The target was a DUF1840 domain-containing protein from Gammaproteobacteria, a member of a family of unknown function. Its binding site consisted mostly of strands and neighboring loops, and the binder was a nanobody of 118 residues.

Target sequence: MLVTFETQAHANITMFGEVAVTLLKLMGLSGTVPGALLAADVPAALERLRQAVAEQSDVPLDPAREPAAKDTGEERHVSLGHRALPLIKLLEDAAAAGQNVMWDNP

Starting nanobody: EVKLVESGGGLVQPGGSLRLSCAASGFTLSDYLSGWYRQTPGKQRDLVADIDINGYPNYGDSVKGRFTISRDNTKNTVYLQMNSLKPEDTAVYYCAAVAVDDGGARYWGQGTQVTVSS

Computed backbone of the complex, before any changes:
């Protein structure tokens, strides 16, 4: 399942639904899809996500690990911070522009 | 059942005005982020205006200063007052409502044509 995040202030971002729901919950949201985050609440959600990522700064990054090993059927150990970066940028742009953020299945 | 019923679209000359209405049934509109999007053939749907659960409006850049969104909670209806209409405002206008954070729902109206032509 895929989830697309959209705001007037940034190009759309699409990611796997499991990742999207995890990030939504780190933002302090319920993780339901579809949904919306009001412009007034974007700065607080952005900060909660940044704090959650900072608390996990020592989690394994995906250091382009695909060249060295190929896990059969298991998730790659990509750091949560690395996967959160595109959404953080979208939230920063939405906060700066005072815009709502929405997400839905594509 | 849940539905959004749009009215007020039509043909108007440049510089004219129209008022769109979107009446919601089956849910309380003020619990949703609601408003209008528009789509022209061959283009993606664009935000025109929305109004949040706290009553704060938000506008697309191309309509700021010309369009005004409002909501009447007693009529469960959201309105779009469109002034100083231009040919570039010609599009199908869709009413939409999306649940804020919790709820997992997004609803769309059927769309209404607005045509601005001399």
């Amino acid at each position: 399942m895929l989830v697309t995040f959209e705001t007037q202030a940034h190009a759309n971002i699409t990611m796997f639904g499991e990742v999207a729901v995890t990030l939504l919950k780190l933002m302090g949201l319920s993780g339901t899809v579809p949904g919306a985050l009001l412009a007034a609440d974007v700065p607080a959600a952005l900060e909660r996500l940044r704090q959650a990522v900072a608390e996990q700064s020592d989690v394994p990054l995906d250091p382009a690990r695909e060249p060295a090993a190929k896990d059969t059927g298991e998730e790659r150990h990509v750091s949560l911070g690395h996967r959160a970066l595109p959404l953080i940028k979208l939230l920063e742009d939405a906060a700066a522009a005072g815009q709502n953020v929405m997400w839905d299945n594509p | 059942e849940v539905k959004l019923v749009e009215s007020g679209g039509g043909l108007v000359q440049p510089g004219g005005s129209l008022r769109l209405s979107c009446a919601a049934s089956g849910f309380t509109l003020s619990d949703y982020l609601s408003g209008w999007y528009r789509q022209t053939p061959g283009k993606q749907r664009d935000l025109v205006a929305d109004i949040d659960i706290n009553g704060y409006p938000n506008y697309g850049d191309s309509v700021k200063g010309r369009f005004t969104i409002s909501r009447d909670n007693t009529k469960n209806t959201v309105y779009l007052q469109m002034n100083s209409l231009k040919p570039e405002d010609t599009a199908v206008y869709y009413c939409a409502a999306v649940a804020v954070d919790d709820g997992g729902a997004r609803y769309w109206g059927q769309g209404t044509q607005v045509t601005v032509s001399s």

Nothing was measured at the bench: all structures and effects on binding are a model's predictions. Residues are numbered sequentially along each chain, without an antibody numbering scheme.

In the starting model, the nanobody's CDR3 loop ran along target residues L29 to L38 and also reached E6, M102 and D104. CDR1 and CDR2 met the target around L38, Q99, N100 and M102. Each mutant was compared with the parent sequence, meaning the best design at that point.

D52S, in CDR2, was predicted to destabilize the complex severely. The aspartate had rested against target L38, and with serine the model could not place the nanobody reliably. A charged group is an unusual partner for leucine, so the aspartate may also have helped to shape its own loop.

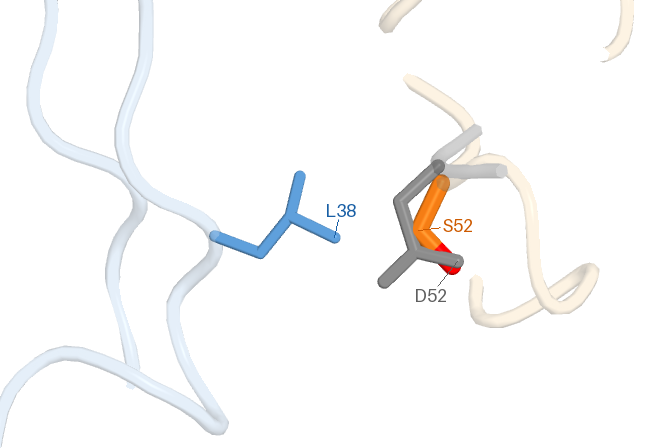
D52S laid onto the parent's pose near target L38, with the old side chain in gray, the new one in orange and target residues in blue. Each close-up shows one of several predicted models, with close polar atoms joined by dashes; the text goes by what most predictions agree on, which may be fewer bonds.

G104P, in CDR3, was predicted to be damaging. The glycine had only grazed target T32, V33 and P34, yet the mutant had no dependable binding mode. Glycine allows backbone angles that proline cannot reach, and the loop may have needed them.

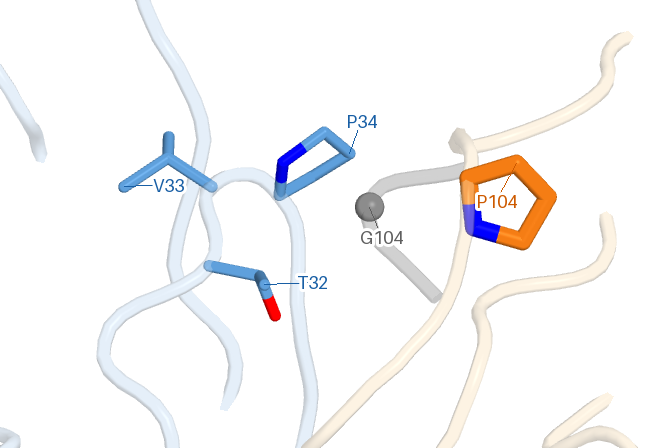
G104P beside target T32, V33 and P34.

For D101L, also in CDR3, the prediction was a large loss of stability in the complex. The aspartate had lain against target L29 and hydrogen-bonded to both the side chain and backbone of S30, while its own backbone bonded to target S30, T32 and A36. Leucine's side chain cannot form hydrogen bonds, which probably helps explain why no clear docking emerged.

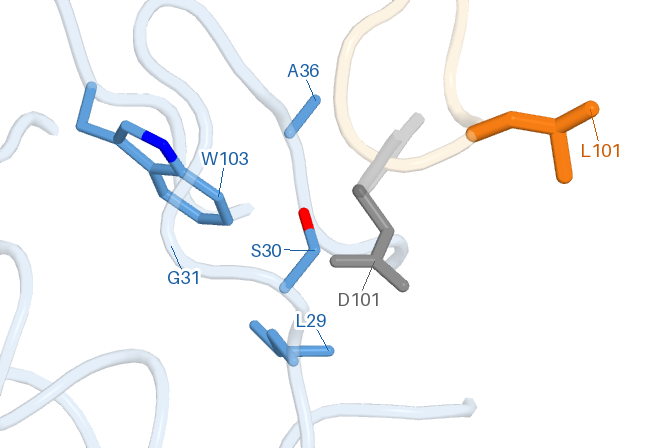
D101L with target L29, S30, G31, A36 and W103.

G104L was predicted to be highly damaging. Glycine's light contact with target residues 32 to 34 gave way to an uncertain placement of the whole nanobody. Leucine restricts the backbone less than proline does, so its bulk may have been a problem too.

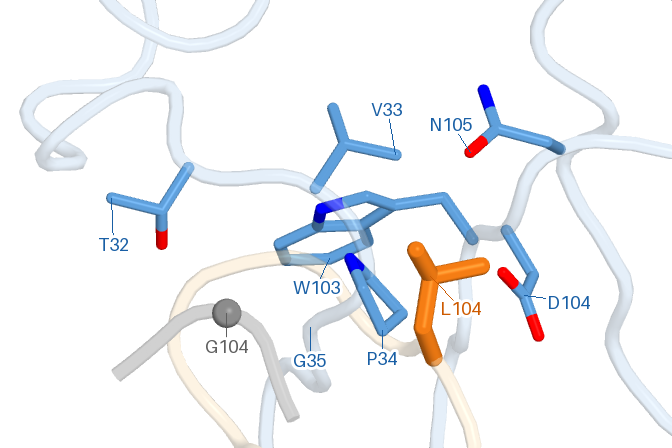
G104L laid onto the parent's pose, with target T32 to G35 and W103 to N105.

An aromatic ring at the same position, G104F, was predicted to destabilize the complex. Such rings often stack well on proline, and target P34 was close to the original glycine, but the model settled on no convincing arrangement. The starting design remained the parent sequence.

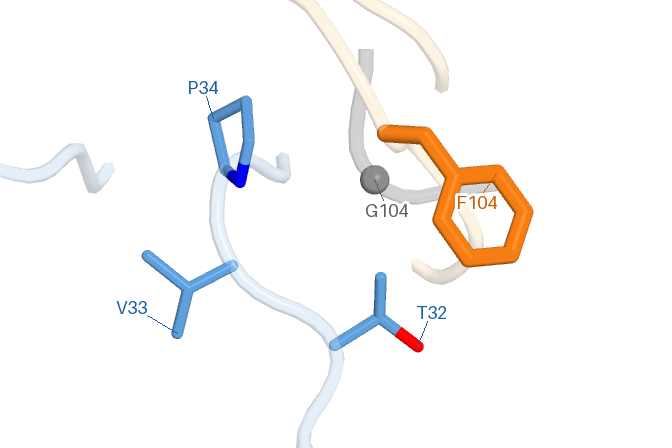
G104F near target T32, V33 and P34.

N58Q, in CDR2, was predicted to stabilize the complex. Asparagine had hydrogen-bonded to target Q99, whereas glutamine leaned on Q99 and bonded to the backbone of target G98 and N100. Its extra methylene apparently brought the amide within reach of that backbone. Although binder L33 lost its contact with target L38, this mutant became the parent sequence.

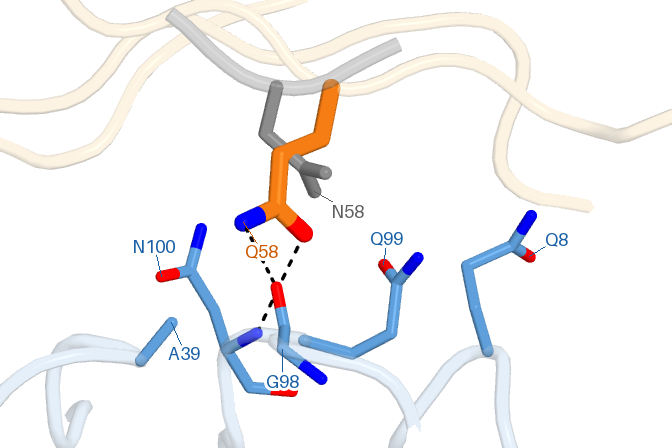
N58Q with target Q8, A39, G98, Q99 and N100.

Together, the CDR3 mutations V98I and V100Y were predicted to be very damaging. Binder V98 had sat against target P34, G35, A36 and M102, and binder V100 against L38. The mutant could not be docked with confidence. Larger side chains may have crowded this stretch, where binder A99 paired its backbone with target A36, but neither mutation was tested alone.

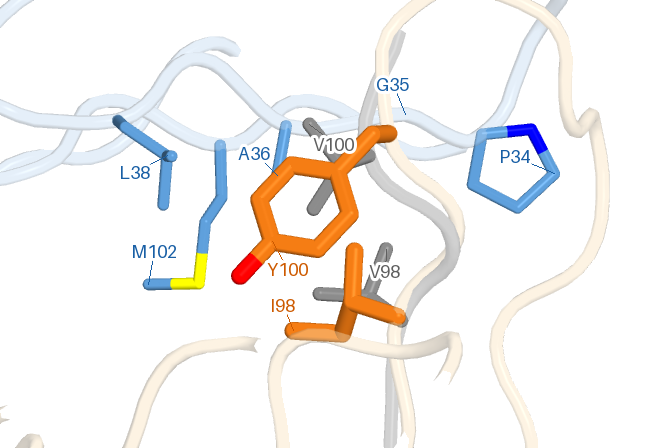
V98I and V100Y with target P34, G35, A36, L38 and M102.

V98E with V100M was predicted to destabilize the complex greatly. The valines' contacts again gave way to an unresolved binding mode. Burying glutamate's charge against a largely nonpolar patch would be costly, although the long, flexible methionine could also have contributed.

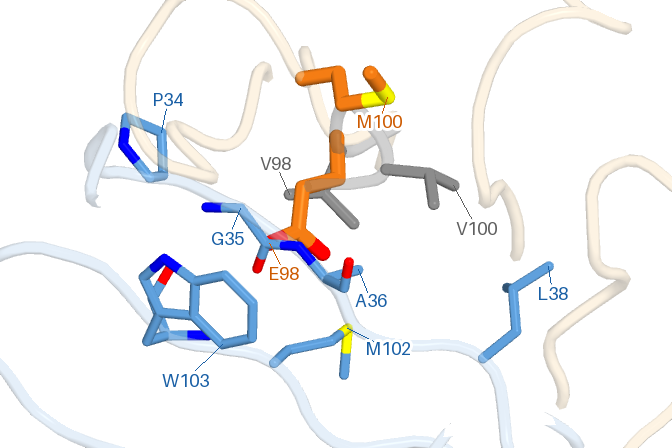
V98E and V100M laid onto the parent's pose, with target P34 to A36, L38, M102 and W103.

L29I in CDR1, combined with D102S in CDR3, was predicted to be advantageous. Binder position 29 had no consistent contact with the target before or after, and serine 102 skimmed target S30 and T32 just as the aspartate had. The contacts did not explain the gain or show which mutation mattered. Both joined N58Q in the parent sequence.

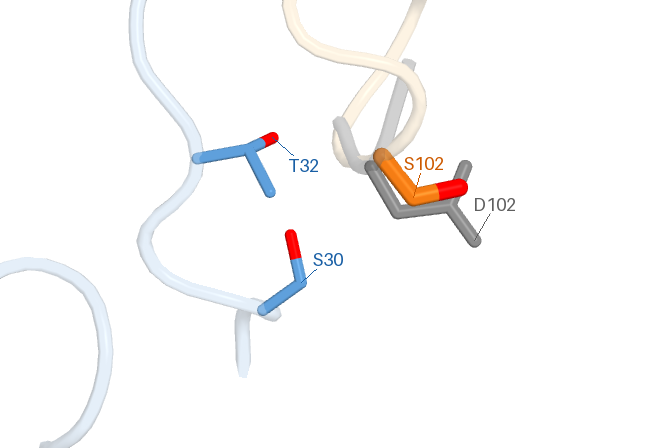
D102S beside target S30 and T32.

The model predicted that I53P, in CDR2, would stabilize the complex. Both isoleucine and proline pressed against target L38, so the gain came without a new partner. Proline may have stiffened the loop in a useful shape while keeping a nonpolar surface toward the leucine. This mutation was carried forward too.

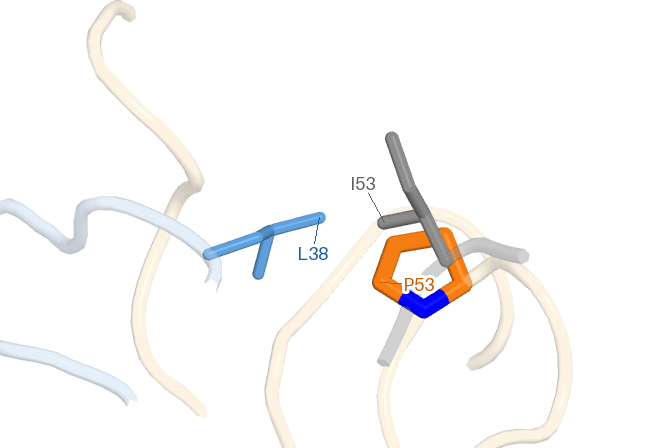
I53P next to target L38.

G104L, made this time in the updated parent sequence, was predicted to be severely damaging. Glycine had brushed target T32, V33 and P34, while leucine kept only a faint contact with P34. The backbone of binder D101 lost its hydrogen bonds to target S30 and T32, and binder G103 bonded to T32 instead. The loop seemed to have shifted to make room for the side chain.

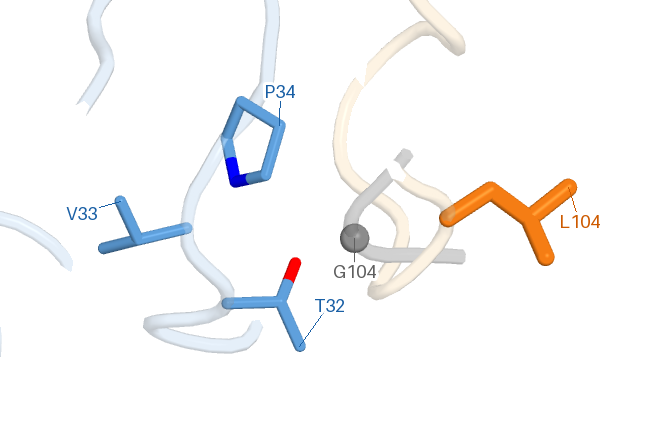
G104L with target T32, V33 and P34.

Pairing Q58K with D101F was predicted to destabilize the complex sharply. Lysine kept the hydrogen bond to the backbone of target G98 but lost glutamine's contacts with Q99 and N100. Phenylalanine made no lasting contact, so the aspartate's whole network vanished, and a new contact between binder V98 and target A36 did not make up for it. The earlier D101L result made position 101 the likelier culprit, without clearing the lysine.

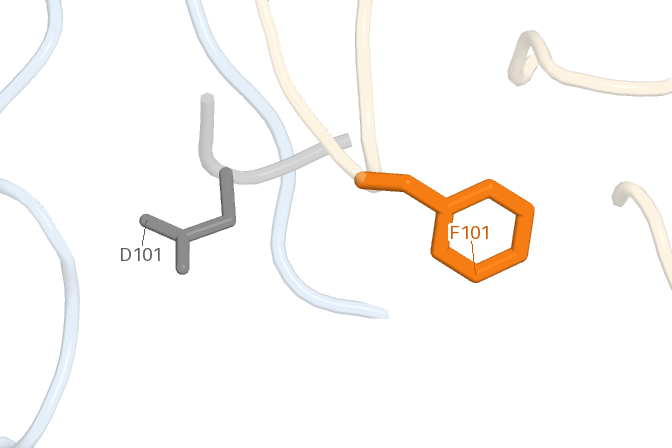
D101F with the parent nanobody laid onto the mutant's pose, where no target residue is close enough to be drawn.

G104I was predicted to do substantial damage. Of glycine's light contacts, isoleucine retained only the one with target P34. Binder G103 gained backbone hydrogen bonds to target T32 and P34, but binder D101 lost its bond to T32. Target A36 also lost both its backbone pairing with binder A99 and its contact with binder L33. The branched side chain appeared to have altered how CDR3 lay along the strand.

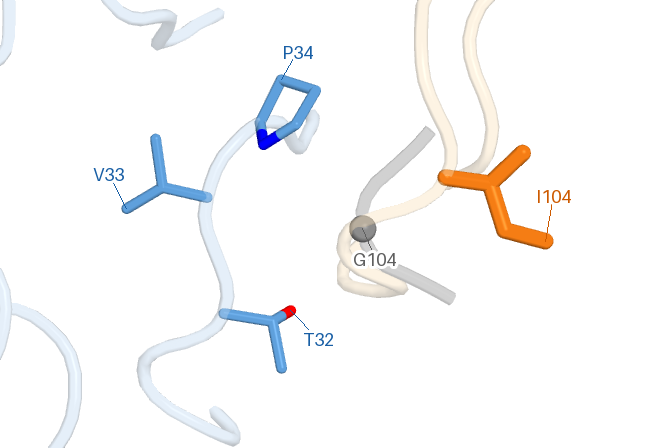
G104I near target T32, V33 and P34.

In CDR2, D52P was predicted to be strongly destabilizing. Proline rested on target L38 just as aspartate had, so the contacts offered no explanation. Since serine had also fared badly, the loop may have depended on something specific to aspartate, such as its charge or its local hydrogen bonding.

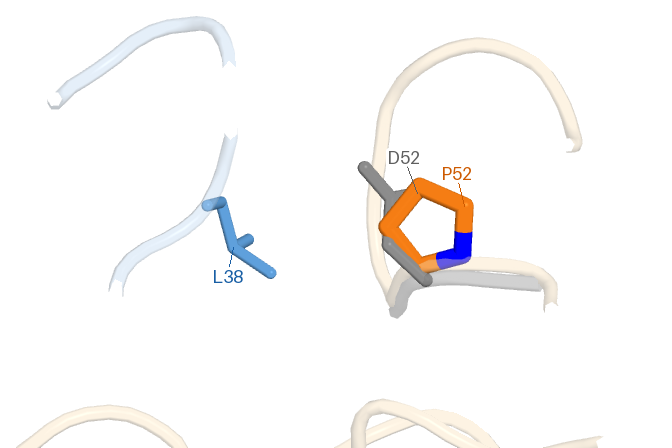
D52P beside target L38.

The double mutant D52G and Q58L was predicted to be highly damaging. Glycine scarcely reached target L38, where aspartate had made firm contact. Leucine stayed against target Q99 but could not reproduce glutamine's hydrogen bonds to G98 and N100. Farther away, binder D101 lost its backbone bond to target S30. This mutant alone could not divide the cost between the two changes.

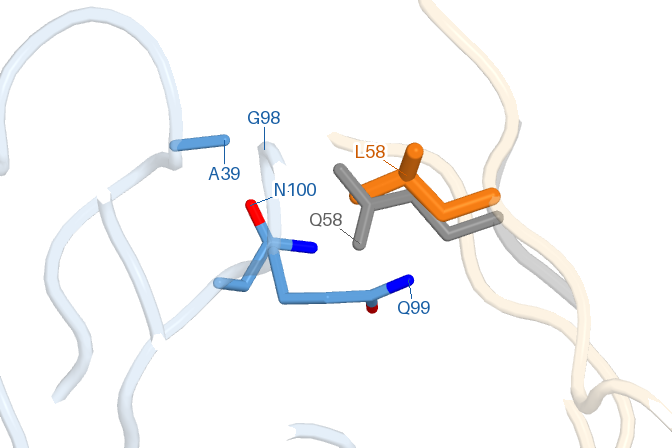
Q58L with target A39, G98, Q99 and N100.

Near the end of CDR3, R106H was predicted to destabilize the complex markedly. Arginine had lain against target P34 and formed a salt bridge with target D104. Histidine kept the P34 contact and added target M102, but offered D104 only a hydrogen bond. Elsewhere, binder G60 gained a backbone bond to target Q8, while binder L33 lost touch with target M102 and binder D101 lost its bond to target T32. Histidine is shorter and mostly neutral, making the missing charge pair a plausible cause.

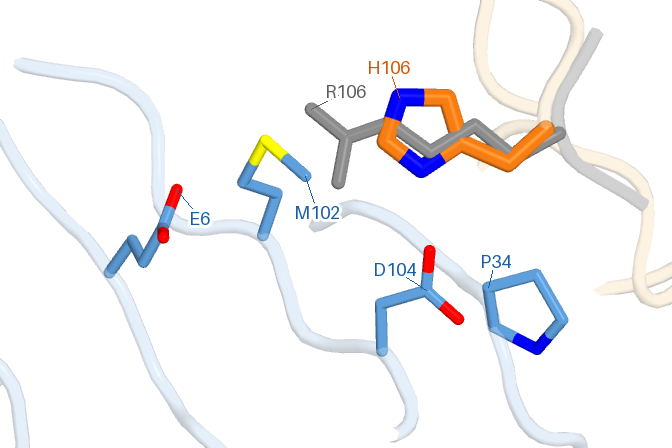
R106H with target E6, P34, M102 and D104.

S102I, in CDR3, was predicted to be very damaging. Serine had lightly touched target S30 and T32, whereas isoleucine held no regular contact, and neighboring binder D101 lost its backbone bond to T32. Those changes were small for so large an effect. A bulky, greasy side chain may have suited this polar spot less well than serine or aspartate.

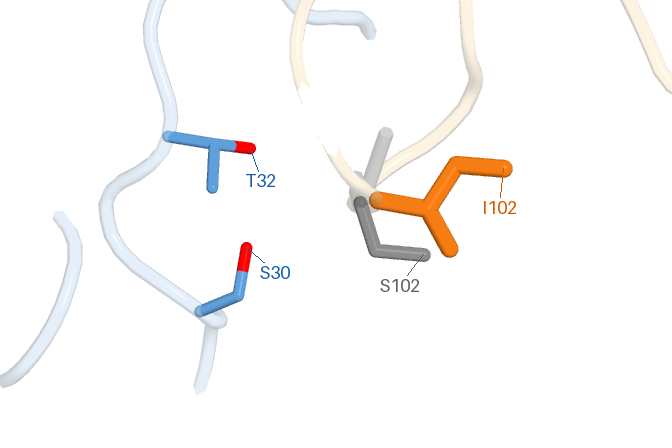
S102I near target S30 and T32.

Q58L with the CDR3 mutation A105G was predicted to be tolerated, with essentially no change, and the parent sequence was kept. Leucine retained the contact with target Q99 without glutamine's hydrogen bonds, and glycine grazed target P34 as alanine had. Binder D101 lost its backbone bonds to target S30, T32 and A36 but gained packing against S30, while binder V100 picked up target A36. Those backbone bonds were evidently not indispensable, so their loss alone may not explain the earlier setbacks. The result also pointed toward D52G as the costly partner of Q58L earlier, unless A105G was compensating here.

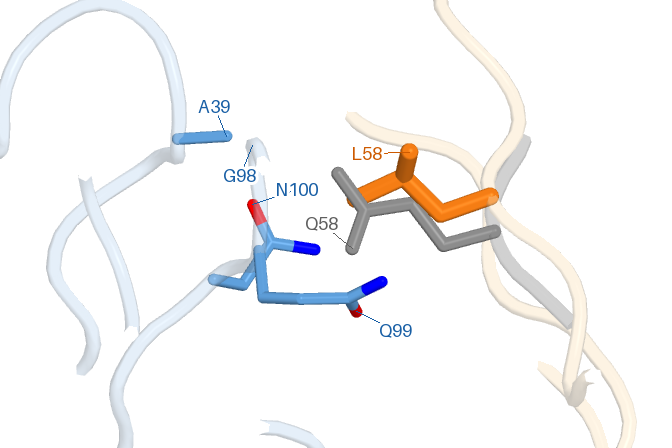
Q58L beside target A39, G98, Q99 and N100.

The best design overall carried L29I, I53P, N58Q and D102S. It was predicted to form a much more stable complex than the starting nanobody, and its interface was modelled with confidence.

Final nanobody: EVKLVESGGGLVQPGGSLRLSCAASGFTISDYLSGWYRQTPGKQRDLVADIDPNGYPQYGDSVKGRFTISRDNTKNTVYLQMNSLKPEDTAVYYCAAVAVDSGGARYWGQGTQVTVSS

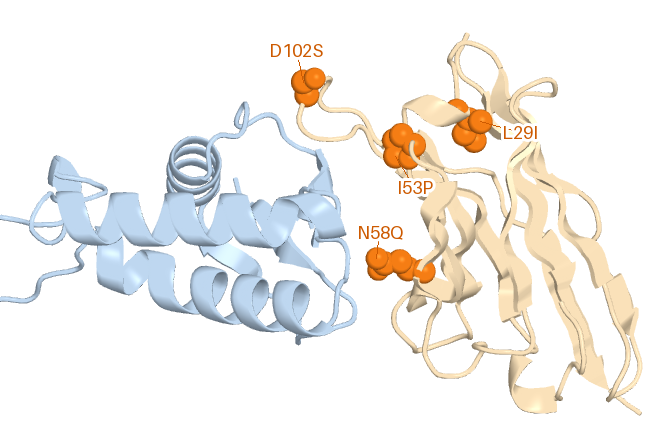
The whole final complex, with the target in pale blue, the nanobody in pale orange and the side chains that differ from the start as orange spheres.

Against this target, the predictions favor a CDR3 that follows residues 29 to 38 closely, with the backbone of binder A99 paired to target A36. They favor aspartate at binder position 101 to hydrogen-bond with target S30, and arginine at 106 to pair with target D104. Compact valines at binder positions 98 and 100 suit the nonpolar surface of target G35, M102 and L38. Lightly contacting binder positions matter as well, with glycine preferred at 104 and a small polar residue at 102.

Across the rest of the site, the favored design sets binder D52 and P53 against target L38 and uses glutamine at 58 to reach the backbone of target G98 and N100, though leucine was tolerated there alongside A105G. Binder L33, L47 and D50 also contact the target but were never varied. The predictions argue against replacing binder D52 or G104, swapping R106 for histidine, enlarging both CDR3 valines at once, or putting bulky hydrophobic side chains at binder positions 101 and 102.